# Editing a minibinder against holo-[acyl-carrier-protein] synthase

The target is holo-[acyl-carrier-protein] synthase from unclassified Candidatus Omnitrophota.

Target sequence: MIFGTGVDIVEVDRVRNAIKKWGDNFLKKAFTKREIGYSNARRFSHQHFAARFAAKEAVIKAFGEWREFPVKWTDIEILNDKEGKPMVEFHDGALKLKEKKQVDRVVISMAHSKKYAVANAILLKKGM

Starting binder sequence: DEFEYIEKQLDKGEEYISDRLLFYLFFRFEDLDKKAEKGELTPEEEKMLEKLEKKIEKIIKKNQ

Structure prediction before any mutation:
């Protein structure tokens, strides 16, 4: 059963310019150490940062209203499994929200080009 | 409208600005900053750009 879905598109230049202007104040607020390490290891690092940003926003939209739970952006961590498939790990406030809403699995997909990154998220309820 | 919404958010104390709102403000600042580089800002947009930069800097300083 689907709890919710979300989609987001981000201009790569917005993320690139935010990193250029604000440095670690933007990077560490938006991304975990593992996400920064992964993206910086890629040839087109800003596309990977933008894709992860879009993925986090898609997950948030899929949950709906978050006002009752102070969720940090870094509480939603976009990682890759052994086969390179994107996956989501939840921490702290985001984990508590996931448990309260009885969301069992989160499935994401991401794509990016020079100009845009897009991501979607599907939240699945427990019982499947 | 968007400027009215941004003005309301800028009036909030820094402790009431969520990460999601902060990132929206970062990107809105970037949009206006690009227009400034082209010399295309209206007086209203110039005022908004200054307000955005000040607020973002305050939030950044508080978190350090």
């Amino acid at each position: 059963m689907i709890f919710g879905t979300g989609v987001d598109i981000v201009e790569v230049d917005r993320v690139r310019n935010a990193i250029k202007k604000w440095g670690d104040n933007f990077l560490k607020k938006a991304f975990t150490k593992r996400e920064i390490g992964y993206s910086n290891a890629r040839r087109f690092s800003h596309q990977h940062f933008a894709a992860r940003f879009a993925a986090k926003e898609a997950v948030i939209k899929a949950f709906g209203e978050w006002r009752e739970f102070p969720v940090k952006w870094t509480d939603i961590e976009i990682l890759n499994d052994k086969e390179g498939k994107p996956m989501v790990e939840f921490h702290d406030g985001a984990l508590k929200l996931k448990e309260k809403k009885q969301v069992d699995r989160v499935v994401i997909s991401m794509a990016h080009s020079k100009k845009y990154a897009v991501a979607n998220a599907i939240l699945l309820k427990k019982g499947m | 409208d968007e400027f009215e919404y941004i003005e309301k958010q800028l009036d909030k104390g820094e402790e009431y600005i969520s990460d999601r709102l902060l990132f929206y403000l970062f990107f809105r600042f970037e949009d206006l900053d690009k227009k400034a580089e082209k010399g295309e800002l209206t007086p209203e947009e110039e005022k908004m750009l200054e307000k955005l930069e000040k607020k973002i800097e305050k939030i950044i300083k508080k978190n350090q």

All structures and binding effects here are computed rather than measured, so experiments might show something different.

## Binder helices 1 and 3

If Glu2Asp goes ahead, the variant is predicted to match the starting binder, which remains the working design. Position 2 lies in helix 1, and neither acid makes a lasting contact with the target. The binder's Tyr5 picks up a contact with target Arg67, to no evident benefit.

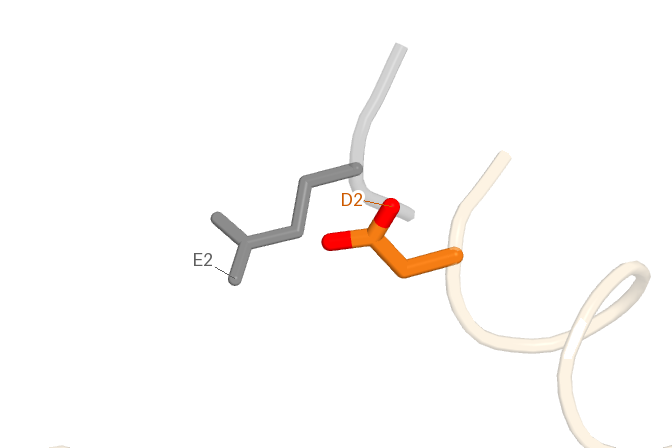
Glu2Asp is shown with the old binder laid onto the new pose, the old side chain gray and the new one orange; target residues, blue in close-ups, are too distant to appear here. Here and below, any dashes link polar atoms that lie close in one sampled model; the discussion ignores those that don't recur across predictions.

The Asn63Tyr variant's affinity is estimated to be close to that of the working design, and the edit is not kept. Near the end of helix 3, asparagine only grazes target Lys29, and the much larger tyrosine does no more. The ring seems to find no additional surface to cover.

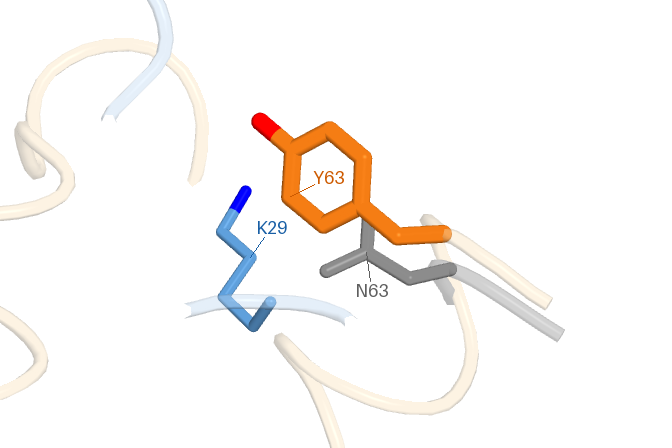
Asn63Tyr is shown beside target Lys29.

The Ile60His variant is expected to bind less strongly and is set aside. In helix 3, the isoleucine rests against target Trp22 and Asn25. Histidine stays against Asn25 and hydrogen bonds to it, but gives up the tryptophan. The binder's Glu57 also leaves that ring, and its Glu53 loses a salt bridge to target Lys21. The new hydrogen bond apparently cannot pay for this loosening of helix 3.

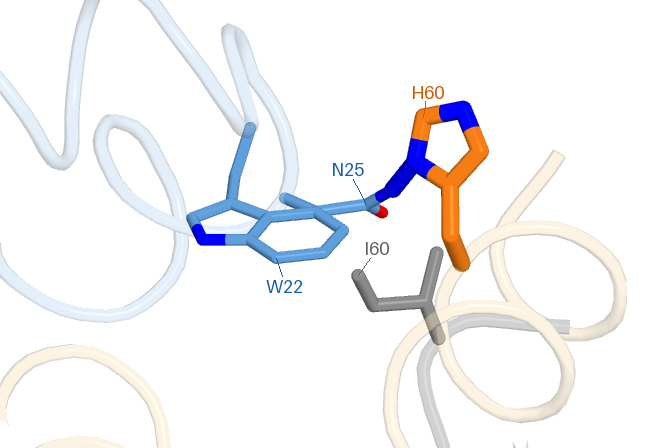
Ile60His is shown with target Trp22 and Asn25.

Ile56Tyr leaves the binder weaker in the prediction, so isoleucine stays. One turn earlier in helix 3, Ile56 also lies against target Trp22. Tyrosine may be too bulky for this spot, but the variant cannot be placed reliably on the target, so there are no new contacts to check that idea against.

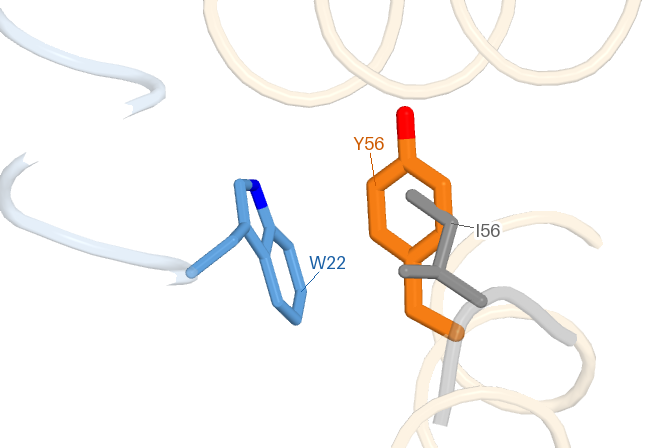
Ile56Tyr is shown next to target Trp22.

## Along the target helix from Arg14 to Asn25

With Glu30Asn, predicted binding is essentially unaffected, and the working design keeps glutamate. This helix 2 residue touches and hydrogen bonds to target Asn17. Asparagine instead hydrogen bonds to the backbone of Asn17 and to target Trp22, while leaning on target Lys21. Helix 2 gains other contacts, but the binder's Glu53 and Glu57 lose their hold on target Lys21 and Trp22, respectively. The gains and losses plausibly cancel.

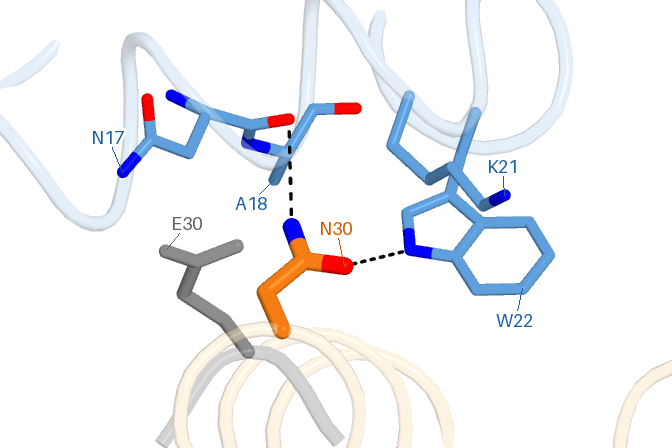
Glu30Asn is shown among target Asn17, Ala18, Lys21 and Trp22.

If Phe29His is made, the variant is predicted to outperform the working design, and it takes over that role. The helix 2 phenylalanine touches target Lys21 and Trp22, whereas histidine keeps only the tryptophan. Elsewhere, binder Phe27 gains a backbone hydrogen bond to target Arg14, and binder Tyr5 meets target Arg67. One reading is that a more polar ring suits this site, covering the tryptophan while tolerating water and the nearby lysine.

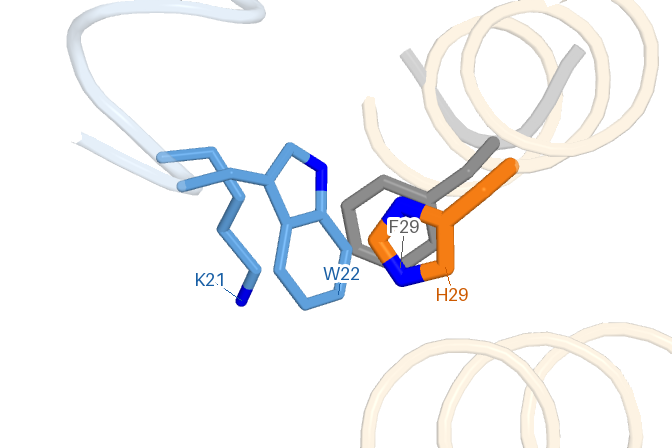
Phe29His is shown with target Lys21 and Trp22.

The Asp31Ser variant's affinity is estimated to be higher than that of the working design, so Ser31 is carried forward with His29. In helix 2, a salt bridge to target Arg14 becomes a hydrogen bond to the same residue. Binder Phe27 now reaches target Val15 and binder His29 reaches target Lys21, although binder Tyr5 leaves target Arg67. The small, neutral serine may let its neighbours settle better, which would explain why giving up a salt bridge can help.

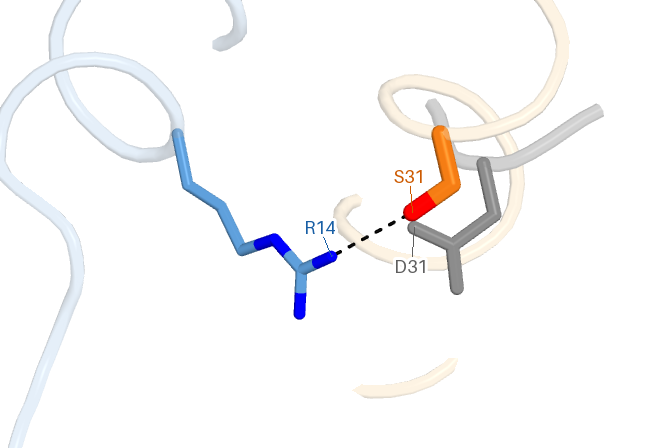
Asp31Ser is shown facing target Arg14.

The Ile60Tyr variant probably binds far less strongly, according to the prediction, and is dropped. Like histidine before it, tyrosine keeps target Asn25 and adds a hydrogen bond, this time to its backbone, but loses the isoleucine's contact with target Trp22. The bond between binder Ser31 and target Arg14 also disappears. In these surroundings, the large ring seems unable to fit against the tryptophan.

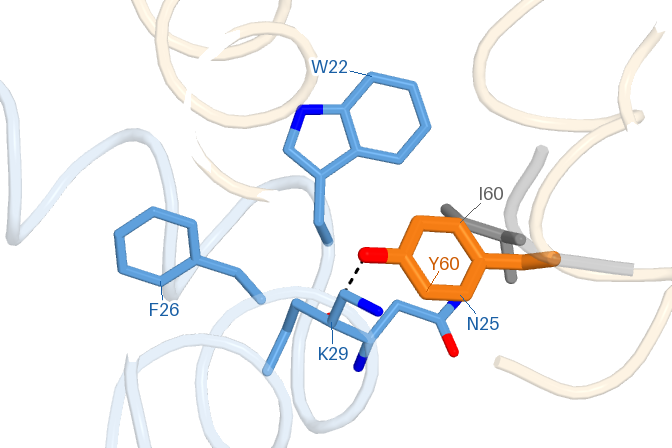
Ile60Tyr is shown with target Trp22, Asn25, Phe26 and Lys29.

His29Tyr leaves the binder about equally good in the prediction, so histidine stays. Both rings touch target Lys21 and Trp22, and a new hydrogen bond from binder Arg20 to the backbone of target Trp66 brings no clear gain. Taken with Phe29His, this suggests that position 29 suits an aromatic ring bearing a polar group, with some freedom in size.

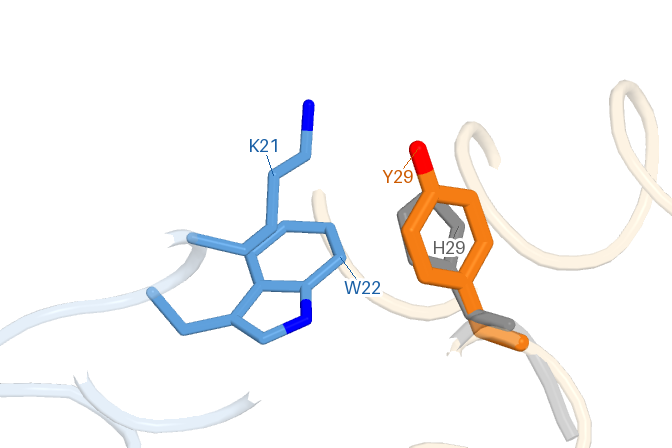
His29Tyr is shown beside target Lys21 and Trp22.

With Glu30Asp, predicted binding suffers, and the edit is discarded. In the current working design, Glu30 lies against target Arg14 and Asn17, forming a salt bridge with the first and a hydrogen bond with the second. Aspartate, one carbon shorter, keeps only the hydrogen bond. Lost reach is a likely cause, although the equally short asparagine is tolerated in the starting binder. That amide finds replacement contacts, and aspartate does not.

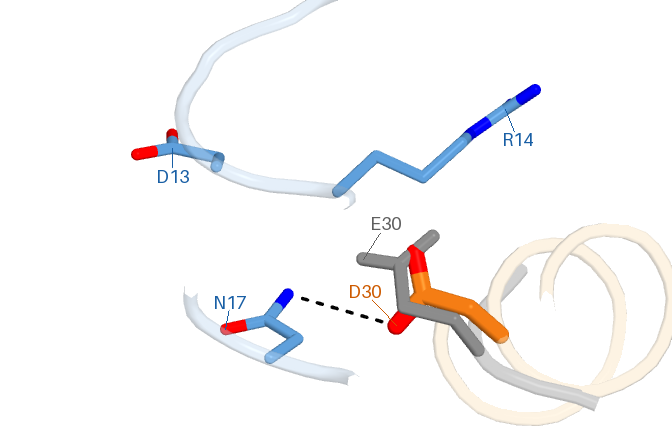
Glu30Asp is shown with target Asp13, Arg14 and Asn17.

## Around target Phe53, Glu57 and Trp73

If Phe27Arg goes ahead, the working design is predicted to be by far the better binder, so phenylalanine stays. From helix 2, its ring nestles among target Arg14, Val15, Phe26 and Phe53. Arginine instead forms salt bridges with target Asp8 and Glu57, close to the like charge of target Lys61. The binder shifts, and its Asp19 lets go of target Trp73. New ion pairs appear to be a poor exchange for filling a largely hydrophobic site.

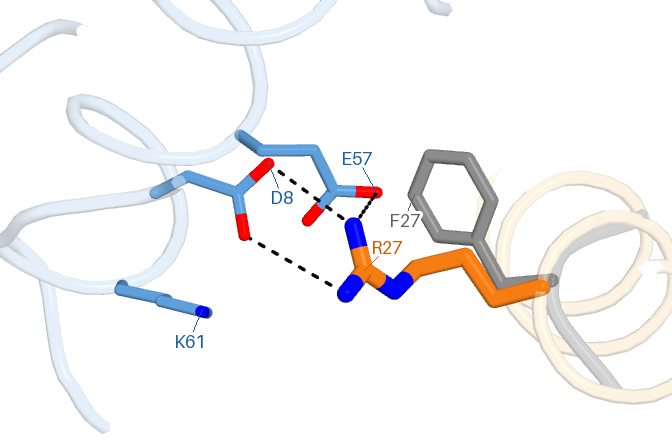
Phe27Arg is shown with target Asp8, Glu57 and Lys61, with the old binder laid onto the new pose.

The Arg20Met+Asn63Asp variant's affinity is estimated to be far lower than that of the working design, and neither edit is kept. In helix 2, Arg20 pairs with target Glu57 and lies along target Trp66 and Trp73. Methionine keeps both tryptophans and adds target Ile60, Val71 and Lys72, but cannot form the salt bridge. In helix 3, Asp63 turns a glancing contact with target Lys29 into a salt bridge. Meanwhile, binder Asp19 loses target Trp73 and binder Phe23 loses target Lys29. Removing the arginine's charge is a plausible cause, but the effects of the two edits cannot be separated.

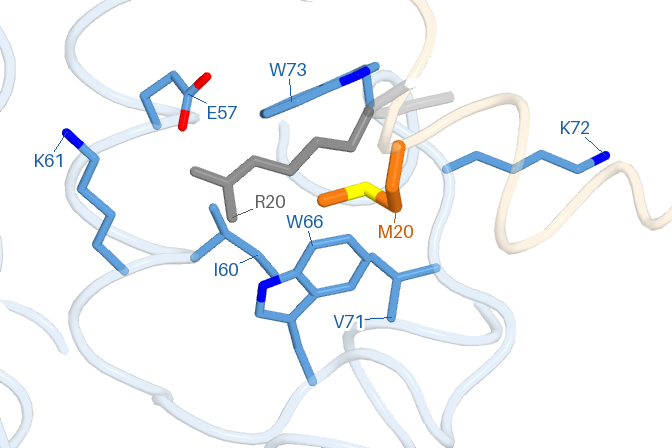
Arg20Met is shown among target Glu57, Ile60, Trp66, Val71, Lys72 and Trp73.

The Asp19Met variant is expected to bind far less strongly and is set aside. This helix 2 aspartate forms a salt bridge with target Lys29, touches target Trp73 and hydrogen bonds to its backbone. Methionine's side chain can make neither polar link, and it lies against target Lys56, Ile60 and Trp73 in a shifted pose. Despite new backbone hydrogen bonds, binder Phe23 comes away from target Phe26, Lys29 and Ala30. The aspartate may therefore help hold the whole helix in register.

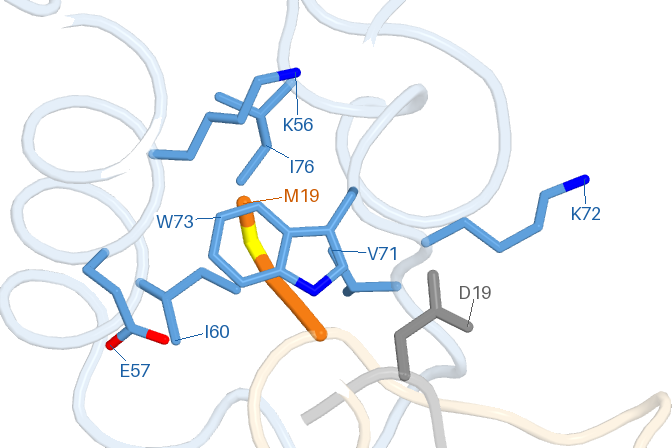
Asp19Met is shown with nearby target residues, including Lys56, Ile60, Val71 and Trp73.

## Around target Trp22, Phe26 and Lys29

Phe26Val+Ile60Tyr leaves the binder far stronger in the prediction, and both edits enter the working design. In helix 2, the binder's Phe26 touches target Trp22 and Phe26, while the smaller valine keeps only the latter. From helix 3, Tyr60 now covers target Trp22 and Asn25, as isoleucine does, and also reaches target Phe26.

Recall that Ile60Tyr alone loses the tryptophan and fares far worse. The likely explanation is that shrinking binder position 26 opens room for the tyrosine from the neighbouring helix. Phe26Val is not tried alone, so its own contribution is unknown, but the comparison shows why an edit must be judged together with its neighbours.

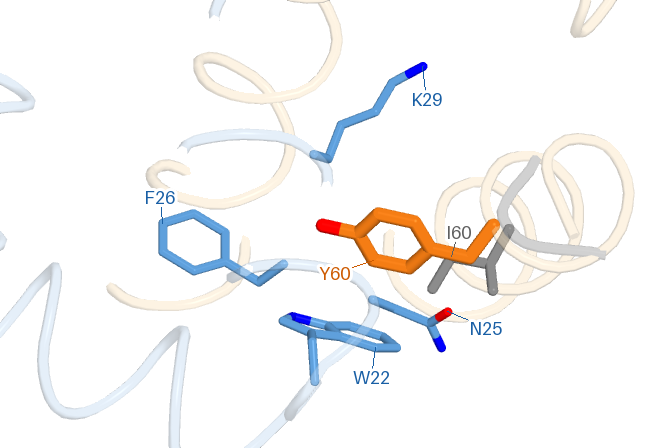
Ile60Tyr, in the Phe26Val+Ile60Tyr variant, is shown with target Trp22, Asn25, Phe26 and Lys29.

As for Asn63Tyr in this new setting, predicted binding is again about the same, and asparagine stays. Either side chain only brushes target Lys29, so the repacking a turn away seems to give this position no new role.

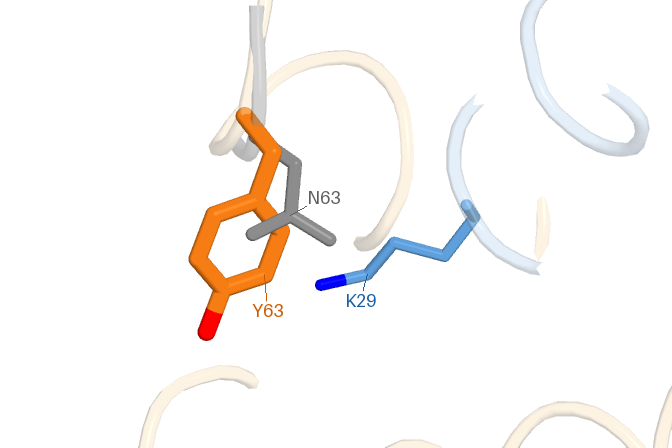
Asn63Tyr is shown near target Lys29.

If Asp19Tyr is made, the working design is predicted to remain much the better binder, and aspartate is retained. Tyrosine lies against target Lys29, Lys72 and Trp73, but lacks both the salt bridge to Lys29 and the hydrogen bond to the Trp73 backbone. Binder Tyr60 also trades target Phe26 for Lys29. As with methionine, added bulk apparently cannot replace a well-placed carboxylate.

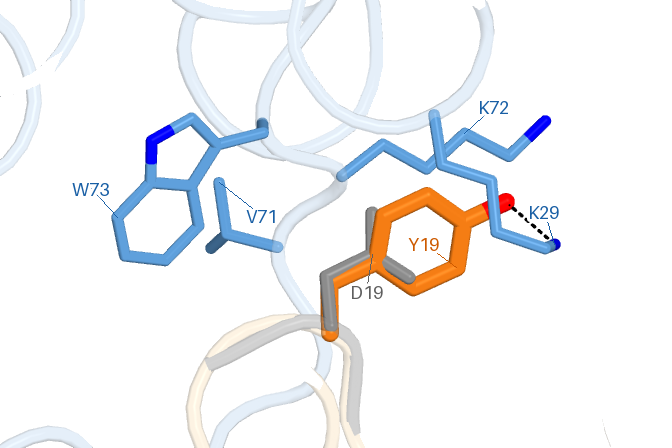
Asp19Tyr is shown with target Lys29, Val71, Lys72 and Trp73.

## The whole interface

The best design carries Phe26Val+Phe29His+Asp31Ser+Ile60Tyr. It is predicted to bind far better than the starting binder, with a confidently modelled interface.

Final binder sequence: DEFEYIEKQLDKGEEYISDRLLFYLVFRHESLDKKAEKGELTPEEEKMLEKLEKKIEKIYKKNQ

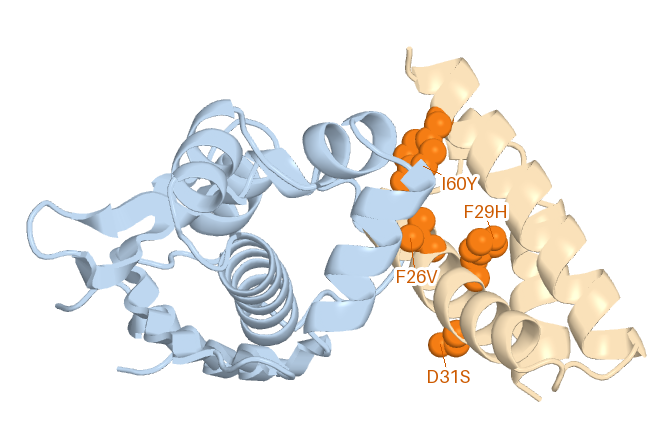
The final complex is shown with the target pale blue, the binder pale orange and the side chains that differ from the start as orange spheres.

The predictions favor a helix 2 with a hydrophobic centre and polar anchors on either side. Binder Phe23 and Phe27 cover target Phe26 and Phe53, though only Phe27 is tested by an edit. On one side, binder Asp19 holds target Lys29 and the Trp73 backbone, while binder Arg20, changed only in a paired edit, meets target Glu57. On the other, the long acid Glu30 and the small, neutral Ser31 suit target Arg14.

Around target Trp22, the predictions favor histidine or tyrosine at binder position 29, isoleucine at 56, and tyrosine at 60 together with valine at 26. Positions 2 and 63 are indifferent to the single edits tried. The changes to avoid, by these predictions, are a positive charge at 27, a large uncharged residue at 19, a shorter acid at 30, tyrosine at 56, and a ring at 60 while the binder's position 26 is still phenylalanine.